# Fitting a minibinder to a charged site on a DUF4410 protein

An arginine is an awkward thing to bind. Its charged tip wants carboxylates or other hydrogen-bond acceptors, while its stalk and flat faces can pack against nonpolar groups. The site considered here, on a DUF4410 domain-containing protein from Niabella, set several arginines among glutamates and a histidine, mostly on strands and loops. The binder was a helical miniprotein of 84 residues.

Target sequence: MKGLRTVVLLITLLVIGNTIKGQQFLQQGSKIYVSSVNKQEHAGTVKDEMIRQLEEWGYWKVVRSKKEADLVLDLNVQTHRGMTAWSWGGVTVRAAASIEDPSGETLWQSREYRANPNGTNGFNTAQATVRKIVGEMQKRFGRER

Starting binder: GLYEELIEILDSGEKNIATIHNKLMSVLYKYSEQSSDIKYKFRIEKVINKIEKYADKYYDKEDLEALQKFIEEVKEAVEEFKNQ

Predicted complex (target, then binder):
């Protein structure tokens, strides 16, 4: 069998190449840009809290430019009035995250979470909701610390 | 209406629990916001709470049985809501 070494080398290169490419998107150390595509009230607070908790977790490197990023984390934040006076001025905050490659291909989608805060401080609501999303990410991606 | 939109999502053939959950929440909050009836809003909130509980129970099991149980339990909550 002439080329057994050649075939083994080609298979090895294919496996290494595929592994590197697959891990480049979601692997530890990749650069991630946090985006909020909607203009809902409090979306900026949720975005800022997501950045803070991702930096605290340290799995990905948070960058300030989408063009520098290997990943884009899109936050979908929705706020609702008209339920009874729950904290944050009677507003319920819901949020979900999706992680995309730079072309917009969705690589992962979180479940939507909400917090029904009992306080008067929207920061606590954003903190609680983001903690749930990051917790889901840690469960899915963060087996190795 | 609300019932028909919820059933359409549950019967859509979607297999990702997070996707189903997120679509259900979008519809439930839409109808809650459109209403000024506090009792109706409270009834919607109870359905939302049940769906969150079922999602907590099933979303990370990643199998067809969990998906089917999630859909069945959500359908039961939606039917209970309709009959109130």

All structures and binding effects described here came from computation, and none was measured in an experiment.

At the start, the binder's second helix lay against the target's Ser110 to Glu112 loop and reached target His80 and Arg94. Its third helix offered acidic side chains to target Arg111 and Arg114, and the following loop met target Glu136 and Lys139. Each trial made one mutation in the parent, meaning the best binder so far.

## Trial 1: Tyr29 to Phe

With Tyr29 changed to Phe, the binder was predicted to bind more tightly. This second-helix tyrosine had packed against target His80, Met83 and Arg94 and hydrogen-bonded to Arg114. Phenylalanine kept only the His80 and Arg94 contacts, while binder Met25 settled against target Glu112. The ring apparently mattered more than the hydroxyl, whose bond may not have repaid the cost of shedding water. Phe29 was carried forward.

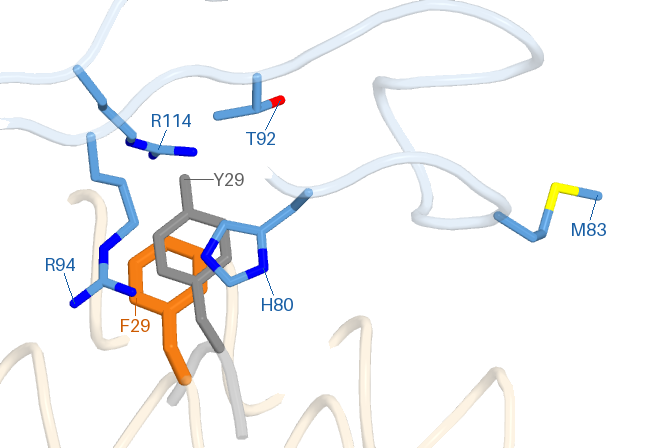
Tyr29 to Phe, with the old side chain in gray, the new in orange, and target His80, Met83, Thr92, Arg94 and Arg114 in blue. The close-ups each come from a single predicted structure, whose polar contacts are dashed; some don't hold up in repeat predictions, and the text doesn't count them.

## Trial 2: Lys41 to Leu

Replacing Lys41 with Leu made the binder far less likely to bind, by the model. The lysine, in the third helix, had only grazed target Met83, yet the variant could not be placed reliably on the target. So small a contact did not explain the loss, and Lys41 stayed.

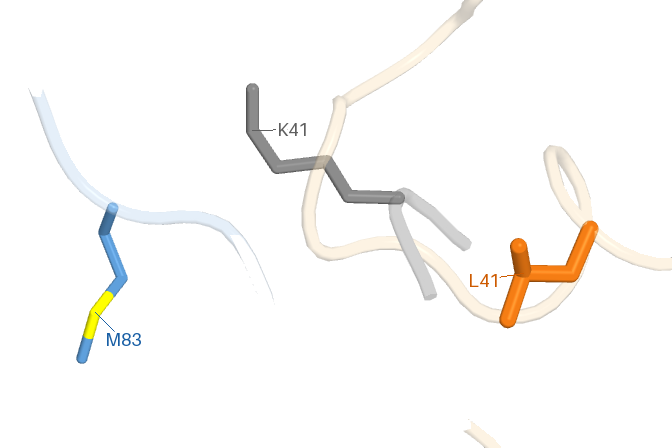
Lys41 to Leu near target Met83, with the variant laid onto the parent's pose.

## Trial 3: Ala18 to Asn

Mutating Ala18 to Asn gave much tighter predicted binding. From the second helix, alanine had simply rested on target Arg111. Asparagine packed against both Ser110 and Arg111 and hydrogen-bonded to the target's Gln109 backbone and to Glu136. Its short amide probably tied the target's strand and helix to a single anchor point.

Elsewhere, binder Phe29 gained contact with target Arg114, binder Tyr59 switched its hydrogen bond from target Glu136 to Lys139, and binder Asp60 lost its salt bridge to that lysine. This variant became the parent.

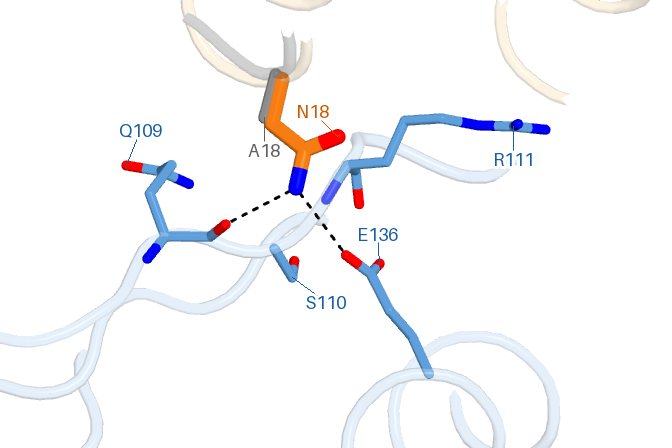
Ala18 to Asn among target Gln109, Ser110, Arg111 and Glu136.

## Trial 4: Ala55 to Gly

Trimming Ala55 to Gly left predicted binding about the same. The alanine methyl, on the third helix, had packed against target Arg111, which glycine scarcely reached. That packing seemed to contribute little, and the parent kept Ala55.

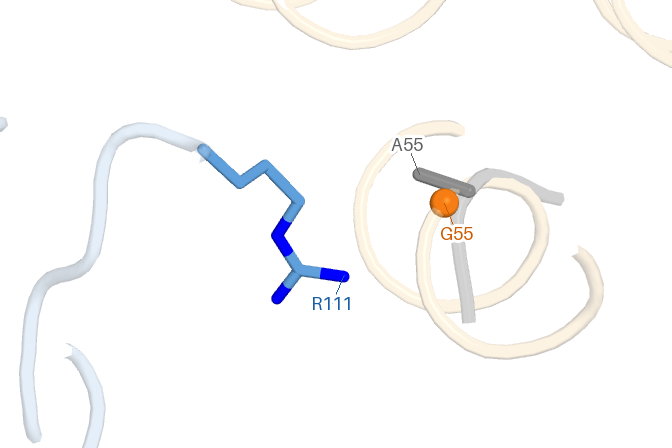
Ala55 to Gly beside target Arg111.

## Trial 5: Asn22 to Tyr

When Asn22 became Tyr, the binder was predicted to bind far more weakly. This second-helix asparagine had hydrogen-bonded to the backbone of target Ser110 and Glu112 while packing on Arg111 and Glu112. Tyrosine instead bonded to target Asn76 and lay against Ala96, and binder Tyr59 picked up target Arg111. These contacts evidently could not replace a compact amide matched to exposed loop backbone. Asn22 was retained.

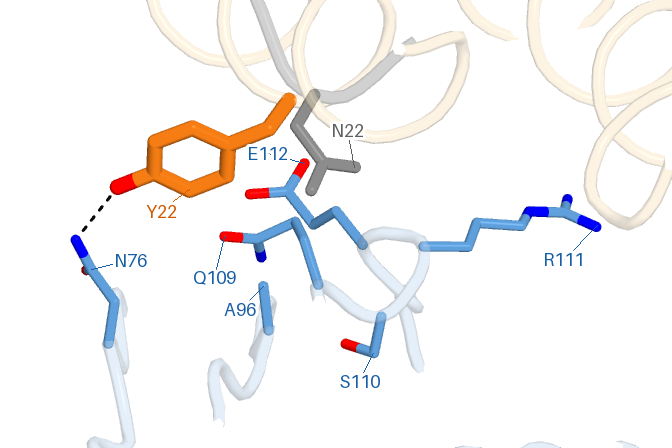
Asn22 to Tyr, with target Asn76, Ala96 and Gln109 through Glu112.

## Trial 6: Glu45 to Gln

The Glu45 to Gln variant was less likely to bind, by the model. Glutamate had formed a salt bridge from the third helix to target Arg114. Neutral glutamine turned to the target's Ala85 backbone and Trp86, and binder Phe29 and Ile48 also met that tryptophan. The charge pair was probably worth more than the added packing, so Glu45 remained.

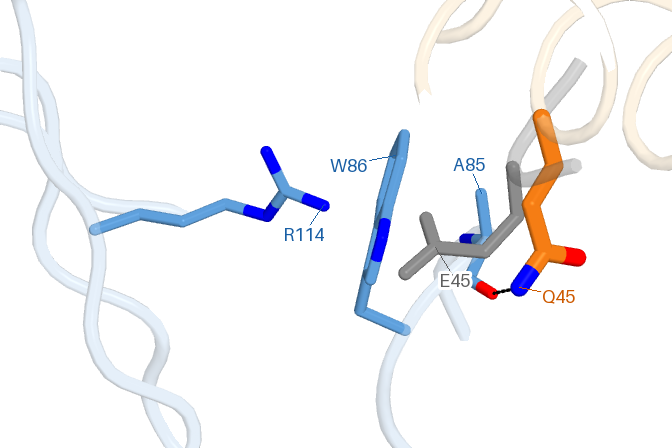
Glu45 to Gln, with target Ala85, Trp86 and Arg114.

## Trial 7: Ala55 to Gln

Lengthening Ala55 to Gln weakened predicted binding. Glutamine reached target Glu112 as well as Arg111, but the binder shifted on the target. Binder Asn18 lost its Glu136 bond and its packing on the target loop, although it and binder Asn22 found other hydrogen bonds. The longer side chain may have pushed the anchor out of position, and the mutation was dropped.

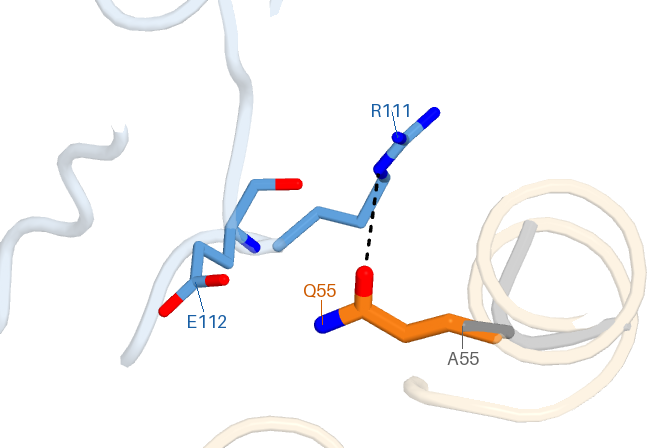
Ala55 to Gln near target Arg111 and Glu112, with the parent laid onto the new pose.

## Trial 8: Ala55 to Leu

With Leu in place of Ala55, the binder was predicted to bind more weakly. Leucine still packed on target Arg111, but binder Asn18 lost its loop packing and traded the backbone of target Gln109 for its side chain. Since both polar and nonpolar replacements disturbed Asn18, bulk was the likely problem. Ala55 stayed.

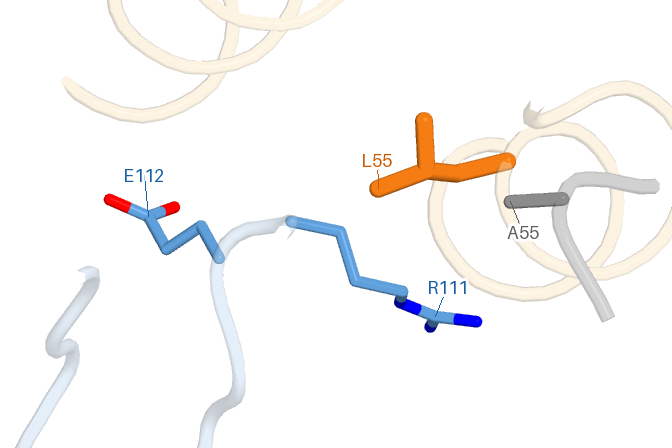
Ala55 to Leu beside target Arg111 and Glu112.

## Trial 9: Asp60 to Asn

Changing Asp60 to Asn made no real difference to predicted binding. In the parent, this loop aspartate only brushed target Arg143, and asparagine had similarly faint contacts with target Trp108, Glu136, Lys139 and Arg140. With no salt bridge left to lose, the charge appeared dispensable. The parent was unchanged.

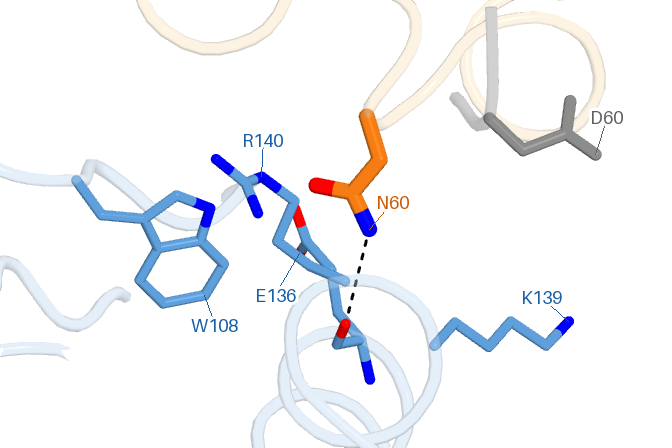
Asp60 to Asn near target Trp108, Glu136, Lys139 and Arg140, with the parent laid onto the new pose.

## Trial 10: Phe29 to Ile

Exchanging Phe29 for Ile left the binder much less likely to bind, by the model. The ring had spanned target His80, Arg94 and Arg114, whereas isoleucine touched only Arg94. A new salt bridge from binder Glu62 to target Arg140 did not compensate. The position seemed to need a flat aromatic face, which tyrosine had also supplied, and Phe29 was kept.

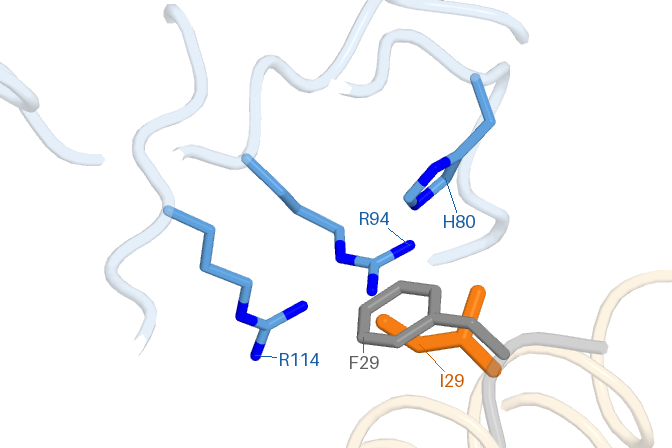
Phe29 to Ile among target His80, Arg94 and Arg114.

## Trial 11: Glu62 to Leu

The Glu62 to Leu variant was predicted to bind about as well as the parent. The loop glutamate had been at the edge of contact with target Arg140. Leucine found no lasting partner, and binder Tyr59 lost its hydrogen bond to target Lys139. Neither interaction appeared important, and the mutation was not adopted.

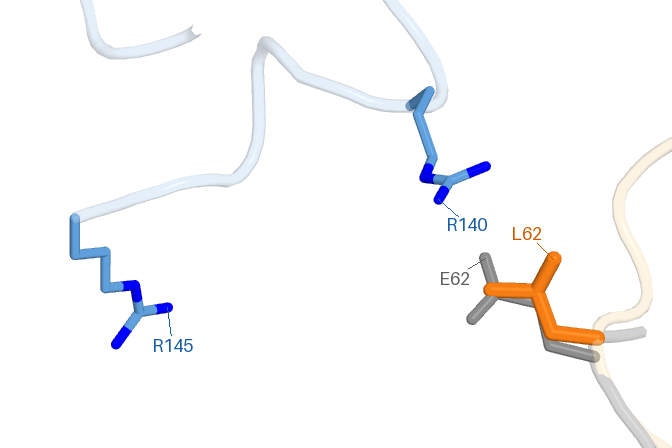
Glu62 to Leu near target Arg140 and Arg145.

## Trial 12: Ile48 to Tyr

Substituting Tyr for Ile48 sharply weakened predicted binding. The third-helix isoleucine had only skimmed target Arg114. Tyrosine packed against that arginine, while binder Phe29 lost contact with it. The new ring may have crowded an arginine already well served by its neighbors, so an added contact became a liability. Ile48 remained.

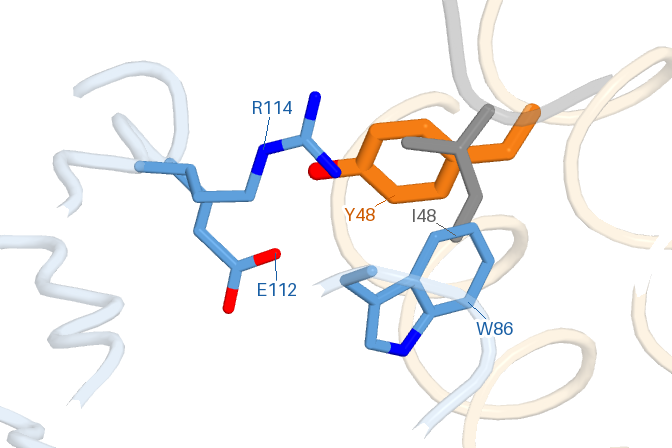
Ile48 to Tyr, with target Trp86, Glu112 and Arg114.

## Trial 13: Asn49 to Asp

With Asn49 mutated to Asp, the binder was about as likely to bind, by the model. A hydrogen bond from the third helix to target Arg114 became a salt bridge. Binder Glu45 and Glu52 already paired with that arginine, so repulsion among the acids may have offset the extra attraction. The parent kept Asn49.

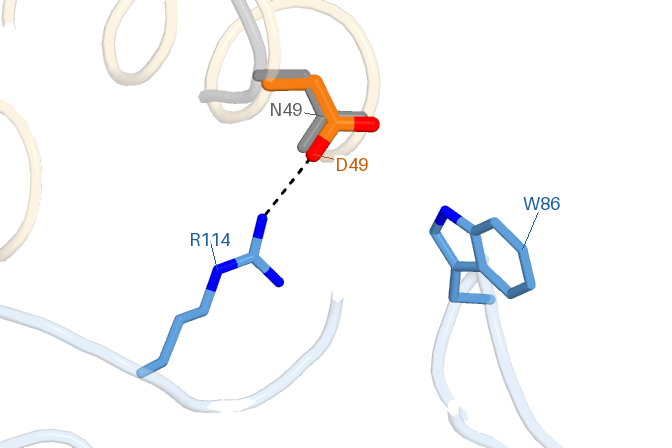
Asn49 to Asp beside target Trp86 and Arg114.

## Trial 14: Glu33 to Gln

Converting Glu33 to Gln left predicted affinity essentially unchanged. The second-helix glutamate had both packed against and hydrogen-bonded to target His80, and glutamine preserved only the packing. The bond and the charge apparently added little. Glu33 was left in place.

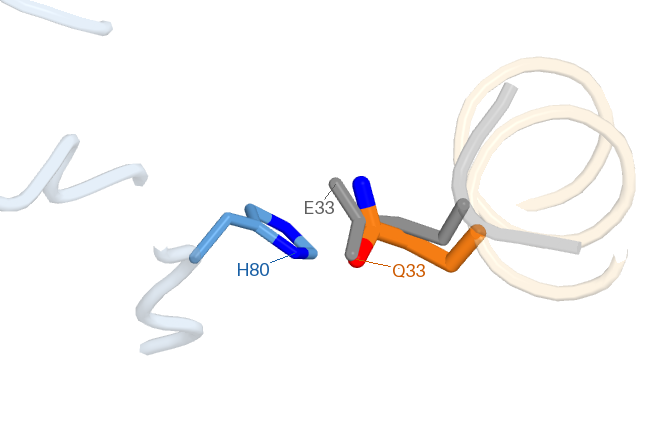
Glu33 to Gln beside target His80.

## Trial 15: His21 to Phe

Swapping His21 for Phe made the binder more likely to bind, by the model. Both rings packed from the second helix against target Arg111 and Glu112, and binder Tyr59 lost its bond to target Lys139. The contacts alone did not explain the gain, but a nonpolar ring may have covered the stalks of those charged residues at a lower cost in displaced water. Phe21 joined the parent.

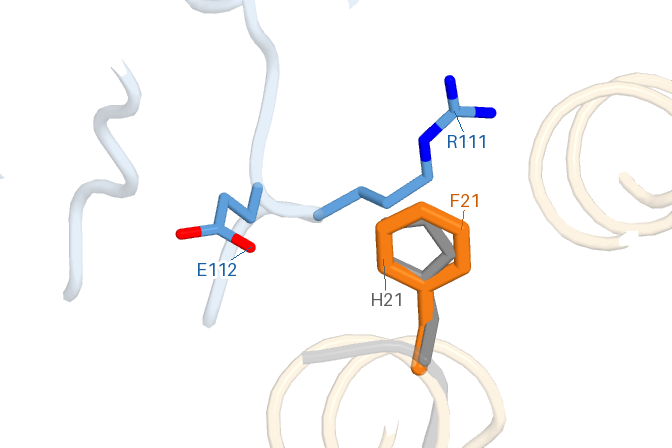
His21 to Phe against target Arg111 and Glu112.

## Trial 16: Ala55 to Glu

The Ala55 to Glu variant was far less likely to bind, by the model. Alanine had sat against target Arg111, a plausible partner for an acid, but no dependable complex emerged with glutamate. Crowding, as suspected for glutamine and leucine, may have been compounded by repulsion from binder Glu52 and Asp56. Ala55 was retained.

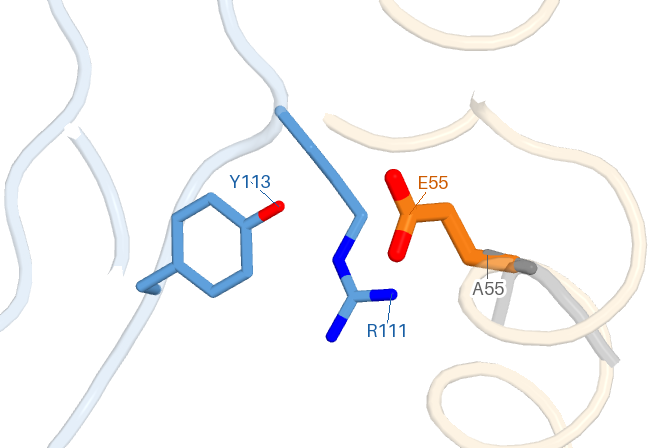
Ala55 to Glu near target Arg111 and Tyr113, with the variant laid onto the parent's pose.

## Trial 17: Phe21 to Tyr

After Phe21 was changed to Tyr, the binder was predicted to bind more weakly. The ring still lay on target Arg111 and Glu112, but binder Met25 lost its contact with Glu112. Together with the histidine result, this suggested that polar atoms on the ring were unhelpful here. Phe21 stayed.

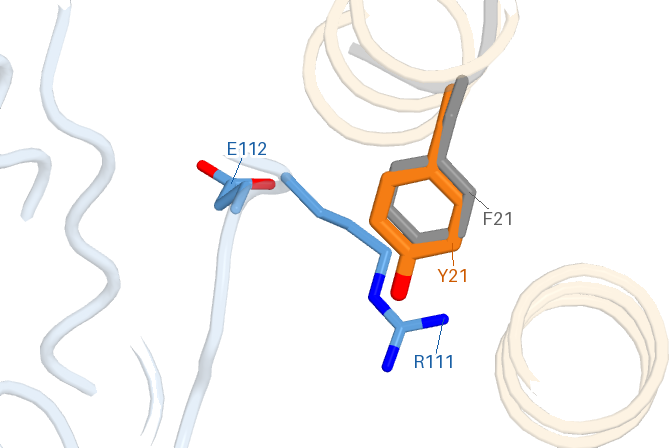
Phe21 to Tyr against target Arg111 and Glu112.

## The final design

The best design came from trial 15 and combined Tyr29 to Phe, Ala18 to Asn and His21 to Phe. Its interface was modelled with confidence, and it was predicted to bind much more tightly than the starting binder.

Final binder: GLYEELIEILDSGEKNINTIFNKLMSVLFKYSEQSSDIKYKFRIEKVINKIEKYADKYYDKEDLEALQKFIEEVKEAVEEFKNQ

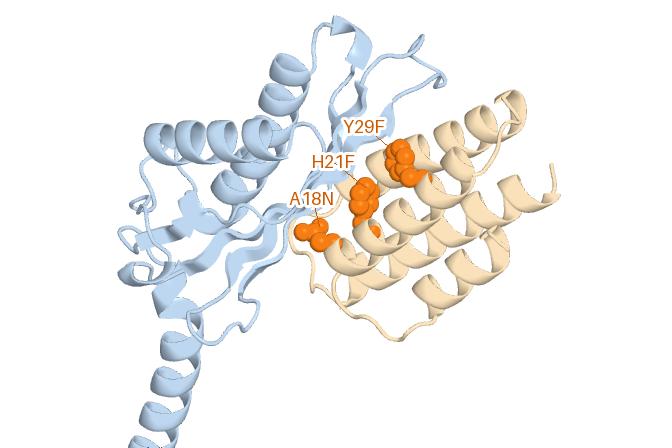
The final complex, with the target in pale blue, the binder in pale orange and the mutated side chains as orange spheres.

## What this target wants

The predictions favored short amides at binder positions 18 and 22, where asparagines bonded to the target backbone around Gln109 to Glu112, with Asn18 also reaching target Glu136. They favored phenylalanine at binder position 21, over target Arg111 and Glu112, and at 29, against target His80, Arg94 and Arg114. Binder position 45 did better with an acid facing target Arg114, and 55 needed to stay small. The salt bridges from binder Glu52 and Asp56 persisted but were never tested by mutation.

The changes to avoid in the binder were polar rings at 21 and 29, isoleucine at 29, tyrosine at 22 or 48, anything tried that was larger than alanine at 55 and, for unclear reasons, leucine at 41. Altering the charge at 33, 49, 60 or 62 made little difference. Overall, the predictions favored well-fitted amides and nonpolar rings over simply adding charge or bulk.